# Side-chain swaps in a nanobody modelled against a bacterial YcfA family protein

The target was a bacterial YcfA family protein, or possibly one domain of it: MSEDRFMRGNEFIKKIQKLAKKRGISETVNSSRGKGSHVTLYFGERLTIVRNPKDELKTGTLKAMLSQLGITQNDLNDV

The starting nanobody, numbered sequentially along its chain, was: QVQLQESGGGLVQPGGSLRLSCAASGDIFRFLLTGWYRQAPGHQRELVAVKIGGVVIDYTESVKGRFTISRDNARKMVYLQMNSLKPEDTAVYYCNAIILIRRGGRPDEDDYWGQGTQVTVSS

Structure prediction before any mutation:
């Protein structure tokens, strides 16, 4: 709640992995071809892109990623 | 095979407008990320605008309020509307996309770049 910093991409991935386990759905992380900086995060039949997993996620970026995965901020807060 | 091709660049006076287009061809299921980058002579390539799915997530500060990224999924087109152009906007503009090419099962996605289109704003 009192987080003054933005979540990093790798922290987001960890939270999604926990959520997938909690919901009993499939989850996969795949690195970009040619060793690019992005990671594809699969969540059930949905997916999103995590660019530069070491970087902080701006609020708009986080909202877009959650929308693509079909989940809410509250879903992330519960893990 | 997916290809991106930019168009719409050219020479324009300060204060003018241009609309860049990026045509995507090939077996495209969905755009996961689309963006525009630019590179001026002697400079590193820099982000201009980025969109994840249907949501704009960033514009570089120097173009906010002047440039708008958009997409037409049916036509497989990505656009950059550039208004109030300044000499410092002179650069080669590149379309970038991460594109999902398979539906269902294990998705197959990759990162694609166009060859660039020159924008020159005369002083």
């Amino acid at each position: 709640m009192s987080e003054d910093r933005f979540m990093r991409g790798n922290e987001f991935i960890k939270k999604i992995q926990k959520l997938a386990k909690k919901r009993g759905i499939s989850e996969t992380v795949n690195s970009s071809r040619g060793k690019g900086s992005h990671v594809t995060l699969y969540f059930g039949e949905r997916l999103t892109i995590v660019r530069n997993p070491k970087d902080e996620l701006k609020t708009g970026t986080l909202k877009a990623m959650l929308s693509q995965l079909g989940i809410t901020q509250n879903d992330l807060n519960d893990v | 095979q997916v290809q991106l091709q930019e168009s719409g660049g050219g020479l324009v006076q300060p204060g003018g407008s241009l609309r860049l287009s990026c045509a995507a061809s090939g077996d495209i299921f969905r755009f996961l990320l689309t963006g525009w980058y630019r590179q001026a002579p002697g400079h590193q390539r820099e982000l201009v605008a980025v969109k994840i799915g249907g949501v704009v997530i960033d514009y570089t500060e120097s173009v906010k309020g002047r440039f708008t990224i958009s997409r037409d999924n049916a036509r497989k087109m990505v656009y950059l509307q550039m208004n109030s152009l300044k000499p410092e906007d002179t650069a080669v503009y590149y379309c970038n996309a991460i594109i999902l090419i398979r539906r269902g099962g294990r998705p197959d996605e990759d990162d694609y770049w166009g060859q660039g289109t020159q924008v020159t704003v005369s002083s």

All structures and outcomes below were computed, and none was measured experimentally.

1. The first variant had asparagine in place of the binder's Leu32 and lysine in place of Asp58. It was predicted to bind more weakly than the starting design. Leu32, in CDR1, had rested against target Leu47 and Ile49, while Asp58, in CDR2, had formed a salt bridge with target Lys58. The variant could not be placed reliably, but lost hydrophobic contact and two facing lysines were both plausible costs.

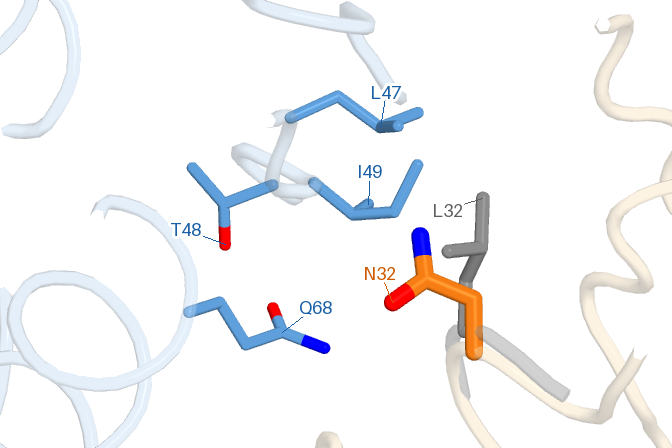
Asparagine in place of Leu32, overlaid on the earlier pose near Leu47 and Ile49, with the old side chain gray, the new one orange and target residues blue. These views use one predicted model apiece and draw its polar contacts as dashes; the text follows the consensus of the predictions, so the two can differ.

2. With methionine in place of Leu32 and tyrosine in place of Asp111, the modelled interface deteriorated. Asp111, in CDR3, had only grazed target His38. Methionine kept position 32 hydrophobic, yet no dependable pose emerged to show which swap was responsible.

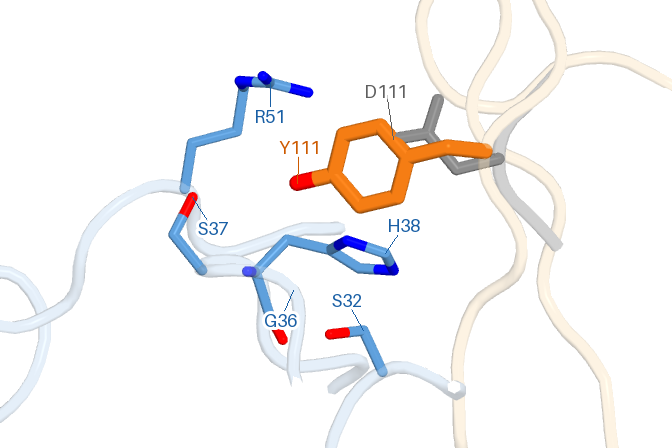
Tyrosine in place of Asp111, overlaid on the earlier pose near target His38 and Arg51.

3. Glutamate in place of Leu33 and proline in place of Ile57 left predicted binding about the same. Leu33 had leaned on target Arg51; glutamate formed a salt bridge with it and touched Ile49. Proline lost the contact with target Thr61, and the pose shifted. Gains and losses may have cancelled, and the starting sequence remained the working design.

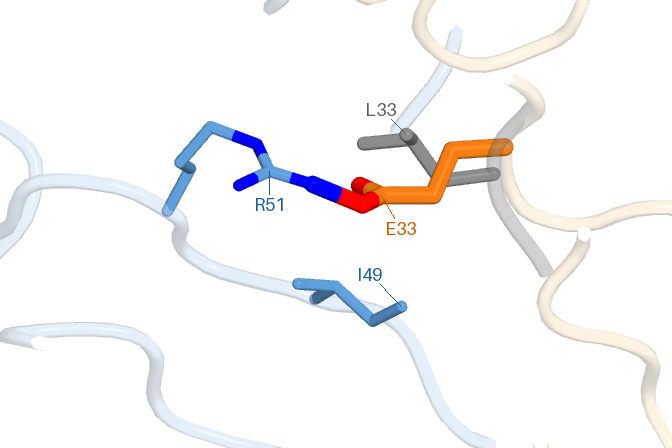
Glutamate in place of Leu33, beside target Ile49 and Arg51.

4. This variant combined glutamine in place of Asp58, asparagine in place of Arg106 and histidine in place of Asp111. The modelled interaction got weaker, and the pose was uncertain. Arg106 and Asp111 had made only marginal contacts, so a reasonable suspect was neutral glutamine, which could not retain the salt bridge to target Lys58.

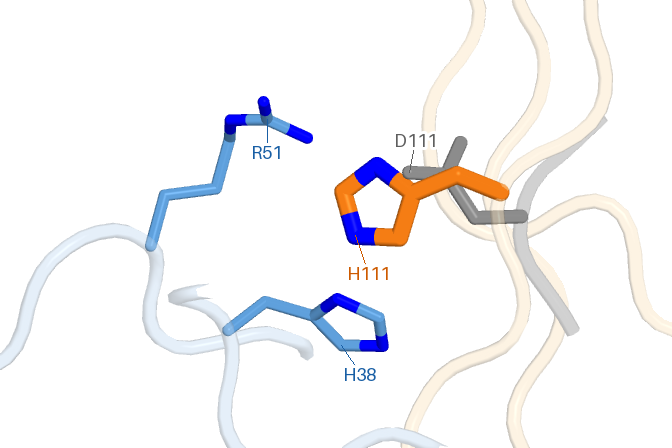
Histidine in place of Asp111, overlaid on the earlier pose near target His38 and Arg51.

5. Methionine in place of Ile52, alanine in place of Glu109 and glutamate in place of Asp111 were predicted to strengthen binding. Ile52 had touched only target Ala64, whereas the longer, flexible methionine also reached Ile49 and Met65. Position 109 exchanged a hydrogen bond to target Thr40 for a backbone bond to Arg33 and contact with Leu47; Glu111 stayed peripheral. As the pose shifted, the binder's Asp58 paired with target Arg51 and its Leu100 met Leu47. Broader hydrophobic contact may have helped, although no swap was isolated. This became the working design.

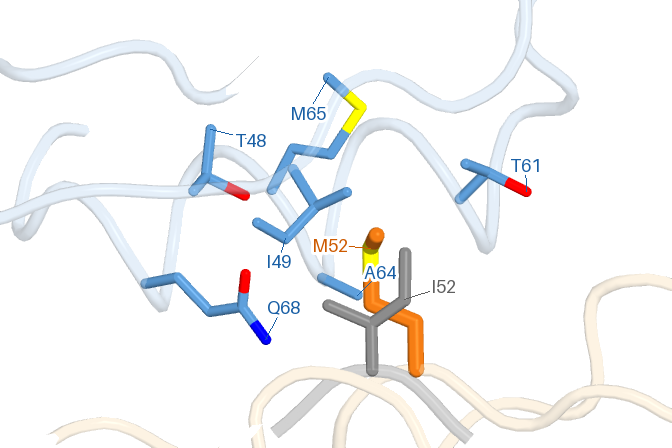
Methionine in place of Ile52, among target Ile49, Ala64 and Met65.

6. Leucine in place of Met52, together with aspartate in place of Glu111, was predicted to diminish binding. Leucine kept all of methionine's partners and added target Gln68, while the shorter aspartate lost faint contacts with target Lys35, Gly36 and His38. These small differences did not clearly explain the decline.

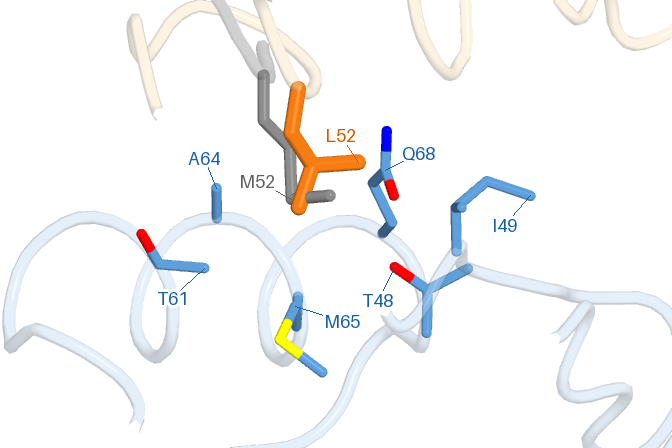
Leucine in place of Met52, with target Ile49, Ala64, Met65 and Gln68.

7. With isoleucine in place of Asp58 and leucine in place of Ile98, the modelled interface deteriorated sharply. No reliable pose was found. Isoleucine could not maintain the salt bridge to target Arg51, and leucine's different branching may have disturbed the fit that Ile98, in CDR3, had made against target His38 and Ile49.

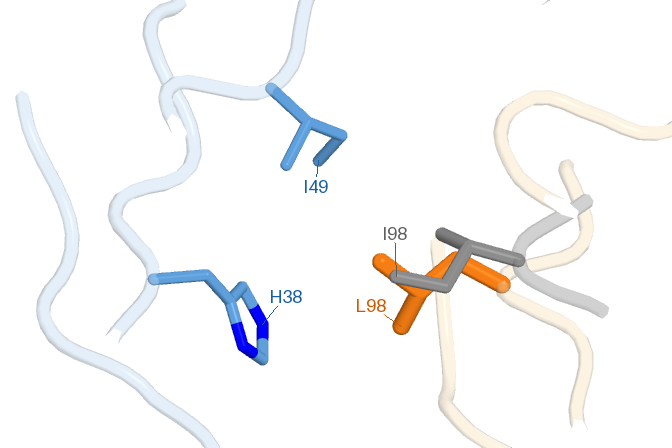
Leucine in place of Ile98, near target His38 and Ile49.

8. A variant with phenylalanine in place of Arg30 and glutamate in place of Val55 was predicted to bind more tightly. Position 30 made no lasting target contact in either form. Val55 had lain against Gly60 and Ala64 of a target helix; glutamate kept Ala64 and formed a salt bridge with Lys63, a likely though unisolated source of the gain. The pose shifted, returning the binder's Asp58 to target Lys58 and letting Arg106 hydrogen-bond to target Thr28. Both swaps entered the working design.

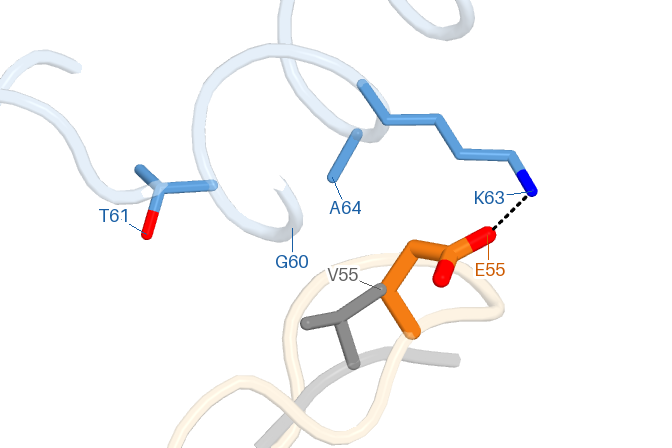
Glutamate in place of Val55, beside target Gly60, Lys63 and Ala64.

9. Leucine in place of Met52 and arginine in place of Pro107 were predicted to weaken binding. Leucine traded target Met65 for Gln68, and arginine lost proline's backbone hydrogen bond to target Tyr42. The binder's Arg106 also let go of Thr28 and Tyr42. New contacts elsewhere with target Ile49 and Arg51 apparently did not compensate.

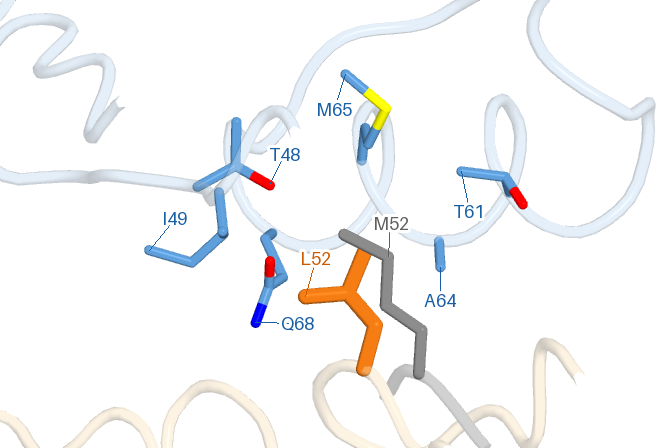
Leucine in place of Met52, near target Ile49, Ala64, Met65 and Gln68.

10. Three CDR3 swaps came together: alanine in place of Arg103, phenylalanine in place of Asp108 and aspartate in place of Ala109. The modelled interaction got much weaker. Position 103 had no steady contact before or after. Phenylalanine lay against target Arg33, forfeiting Asp108's hydrogen bond to Tyr42. Asp109 bonded to target His38 and Thr40, where alanine had bonded to His38 through its backbone. The binder's Met52 also lost Ile49 and its Arg106 lost Thr28, suggesting that the disturbance spread beyond the swapped positions.

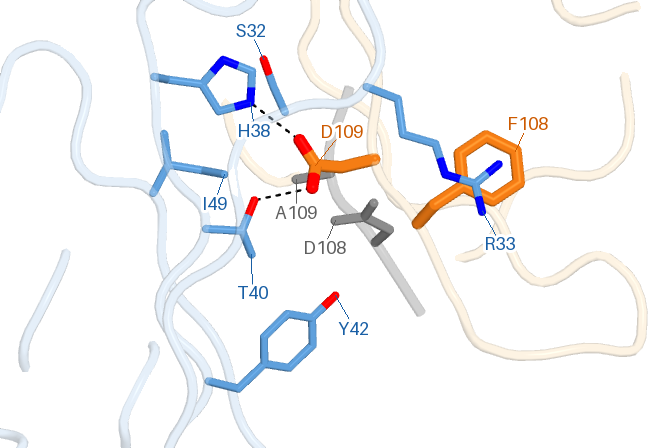
Aspartate in place of Ala109 and phenylalanine in place of Asp108, with target Arg33, His38, Thr40 and Tyr42.

11. Serine in place of Leu32, leucine in place of Asp58 and tyrosine in place of Ile98 were predicted to diminish binding greatly. The variant had no trustworthy pose. Each swap altered an established contact: Leu32 with target Leu47, Asp58 with Lys58, and Ile98 with His38, Ile49 and Arg51. Serine may have been too small and tyrosine too bulky, while leucine offered no charge.

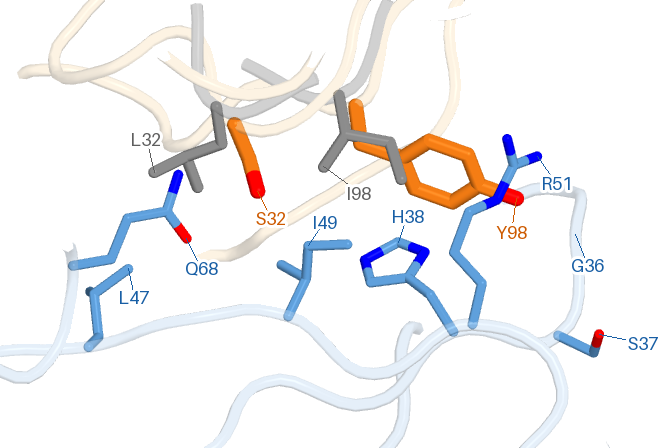
Tyrosine in place of Ile98 and serine in place of Leu32, overlaid on the earlier pose near target His38, Leu47 and Ile49.

12. Given aspartate in place of Gly54, valine in place of Ile99 and arginine in place of Pro107, the modelled interface improved. Positions 54 and 99 remained without steady target contact, and this time Arg107 preserved the backbone hydrogen bond to target Tyr42. The contacts did not explain the gain, but the contrast with variant 9 suggested that Arg107's effect depended on its context. All three swaps joined the working design.

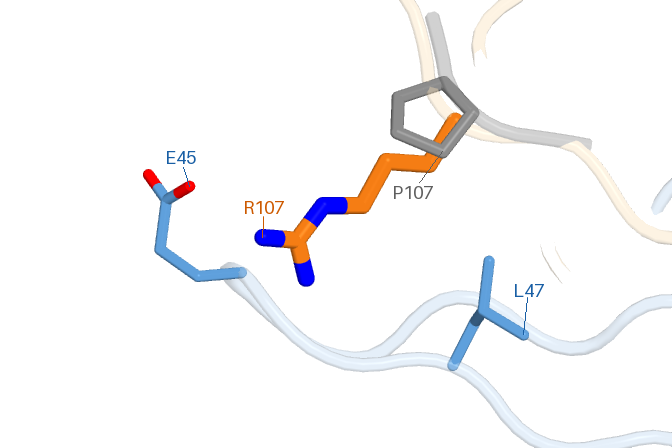
Arginine in place of Pro107, near target Glu45 and Leu47.

13. The variant with glutamine in place of Asp108 and tryptophan in place of Glu111 was predicted to bind far more weakly. In the working design, Asp108 had hydrogen-bonded to target Tyr42 and Glu111 had formed a salt bridge with target Arg51. Removing both acids and adding a bulky ring may have unseated CDR3, though the pose was too uncertain to tell.

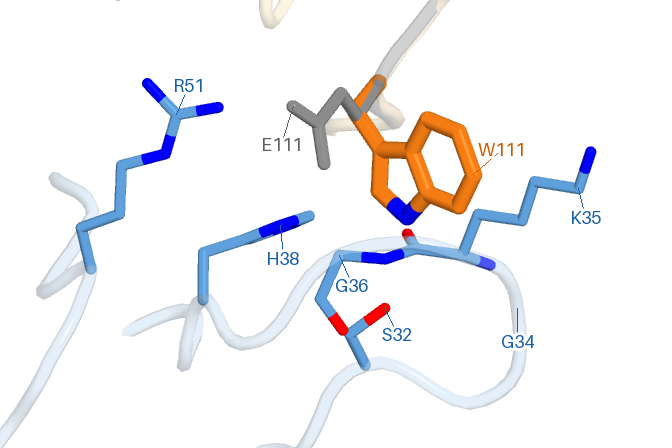
Tryptophan in place of Glu111, overlaid on the earlier pose near target Lys35, His38 and Arg51.

14. Glutamate in place of Leu33, leucine in place of Met52 and proline in place of Arg102 made little difference to predicted binding. Glu33 again added a salt bridge to target Arg51, Leu52 exchanged Met65 for Gln68, and position 102 stayed clear of the target. The binder's Asp110 gained a salt bridge to target Arg33, while Arg106 and Asp108 lost Tyr42. The new charge pairs perhaps offset these losses, and the working design was retained.

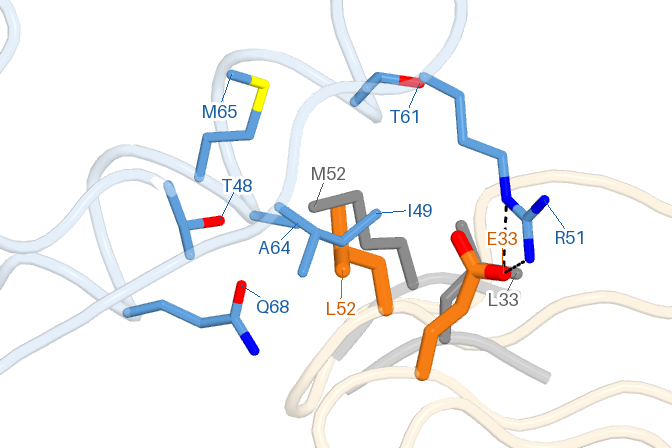
Leucine in place of Met52 and glutamate in place of Leu33, with target Ile49, Arg51, Ala64 and Met65.

15. With tyrosine in place of Glu55, tryptophan in place of Asp58 and lysine in place of Asn96, the modelled interaction got weaker. Tyrosine still touched target Lys63 and Ala64 but made no salt bridge, and tryptophan lost Lys58 altogether. Lys96 put a positive charge near target Arg51, which asparagine had merely brushed. All three swaps probably matched this basic surface less well.

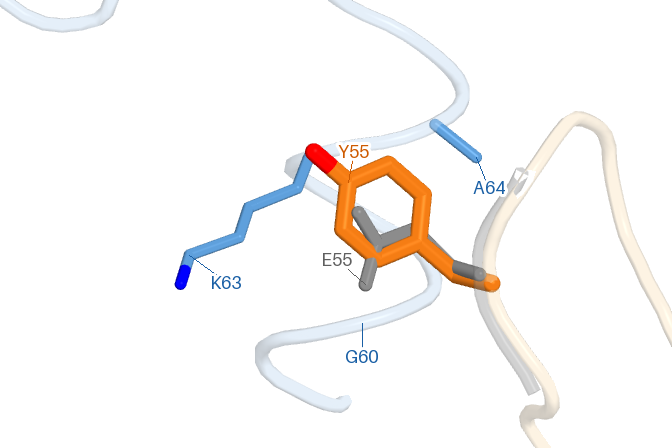
Tyrosine in place of Glu55, beside target Gly60, Lys63 and Ala64.

16. Leucine in place of Phe29, leucine in place of Met52 and aspartate in place of Glu111 were predicted to weaken binding substantially. Position 29 had no steady target contact either way. Leu52 touched target Ala64 and Gln68 but lost Ile49 and Met65. Asp111, one carbon shorter than glutamate, no longer paired with target Arg51, and the binder's Arg106 and Asp108 lost Tyr42. Side-chain reach may have mattered at both 52 and 111.

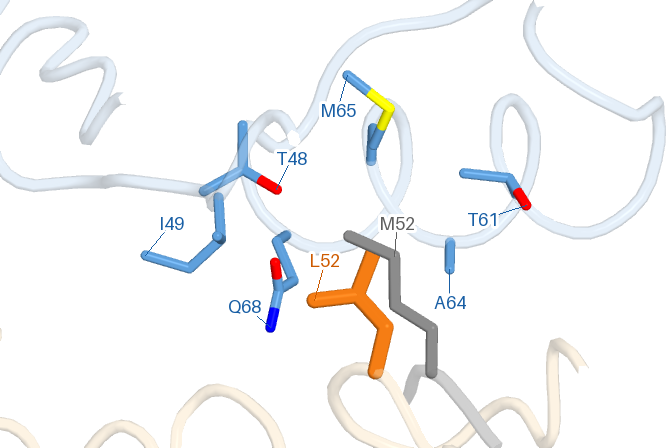
Leucine in place of Met52, shown with target Ile49, Ala64, Met65 and Gln68.

17. With aspartate in place of Leu32, serine in place of Gly53 and tyrosine in place of Arg106, the modelled interface deteriorated severely. Leu32 had contacted target Leu47 and bonded through its backbone to Gln68, which Gly53 had skimmed. Arg106 had engaged target Thr28 and Tyr42. A charge against Leu47 was a plausible liability, but without a credible pose the swaps could not be told apart.

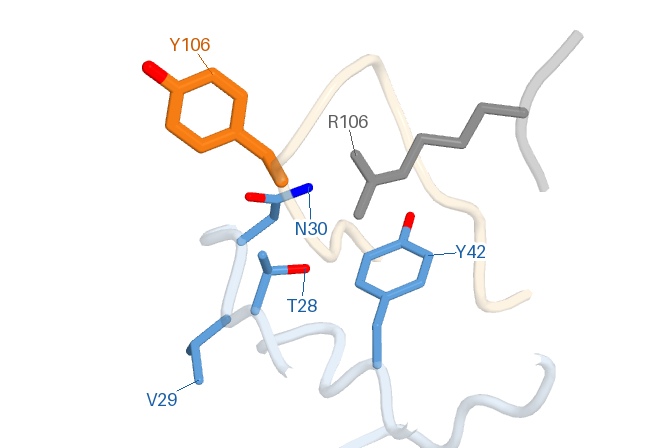
Tyrosine in place of Arg106, overlaid on the earlier pose near target Thr28, Asn30 and Tyr42.

The best design overall was variant 12, which carried the swaps of variants 5, 8 and 12. It was predicted to bind far more tightly than the starting design, with moderate confidence in the modelled interface.

Its sequence was: QVQLQESGGGLVQPGGSLRLSCAASGDIFFFLLTGWYRQAPGHQRELVAVKMGDEVIDYTESVKGRFTISRDNARKMVYLQMNSLKPEDTAVYYCNAIVLIRRGGRRDADEYWGQGTQVTVSS

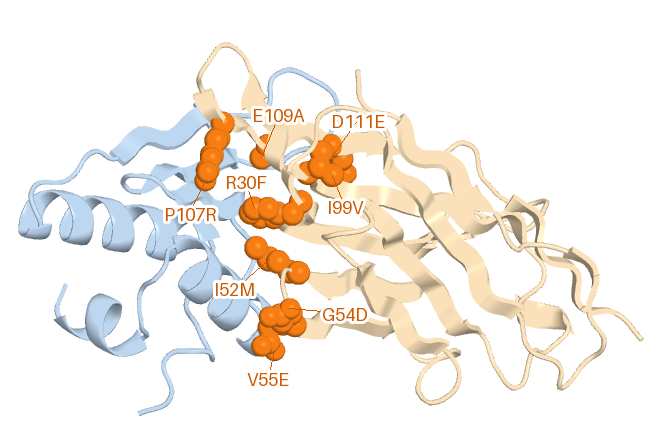
The whole final complex, with the target pale blue, the binder pale orange and side chains that differ from the start as orange spheres.

The predictions favored a hydrophobic center bordered by acidic side chains, although every swap was tested alongside others. The center comprised the binder's Leu32 and Leu100 on target Leu47, Ile98 on His38 and Ile49, and the long, unbranched Met52 across Ile49, Ala64 and Met65, with Ile57 against Gly60 and Thr61. Around it, the binder's Glu55, Asp58 and Glu111 paired with target Lys63, Lys58 and Arg51, respectively. In CDR3, Arg106 hydrogen-bonded to target Thr28, Asp108 and the backbone of 107 to Tyr42, and the backbone of 109 to His38. Position 33 appeared to accept leucine or glutamate.

The predictions argued against replacing Leu32, Asp58, Ile98 or Asp108, shortening or enlarging Glu111, and bringing positive charge near target Arg51 or Lys58. Leucine at 52 never appeared in an improved variant, and neither did an aromatic residue introduced at a position that touched the target.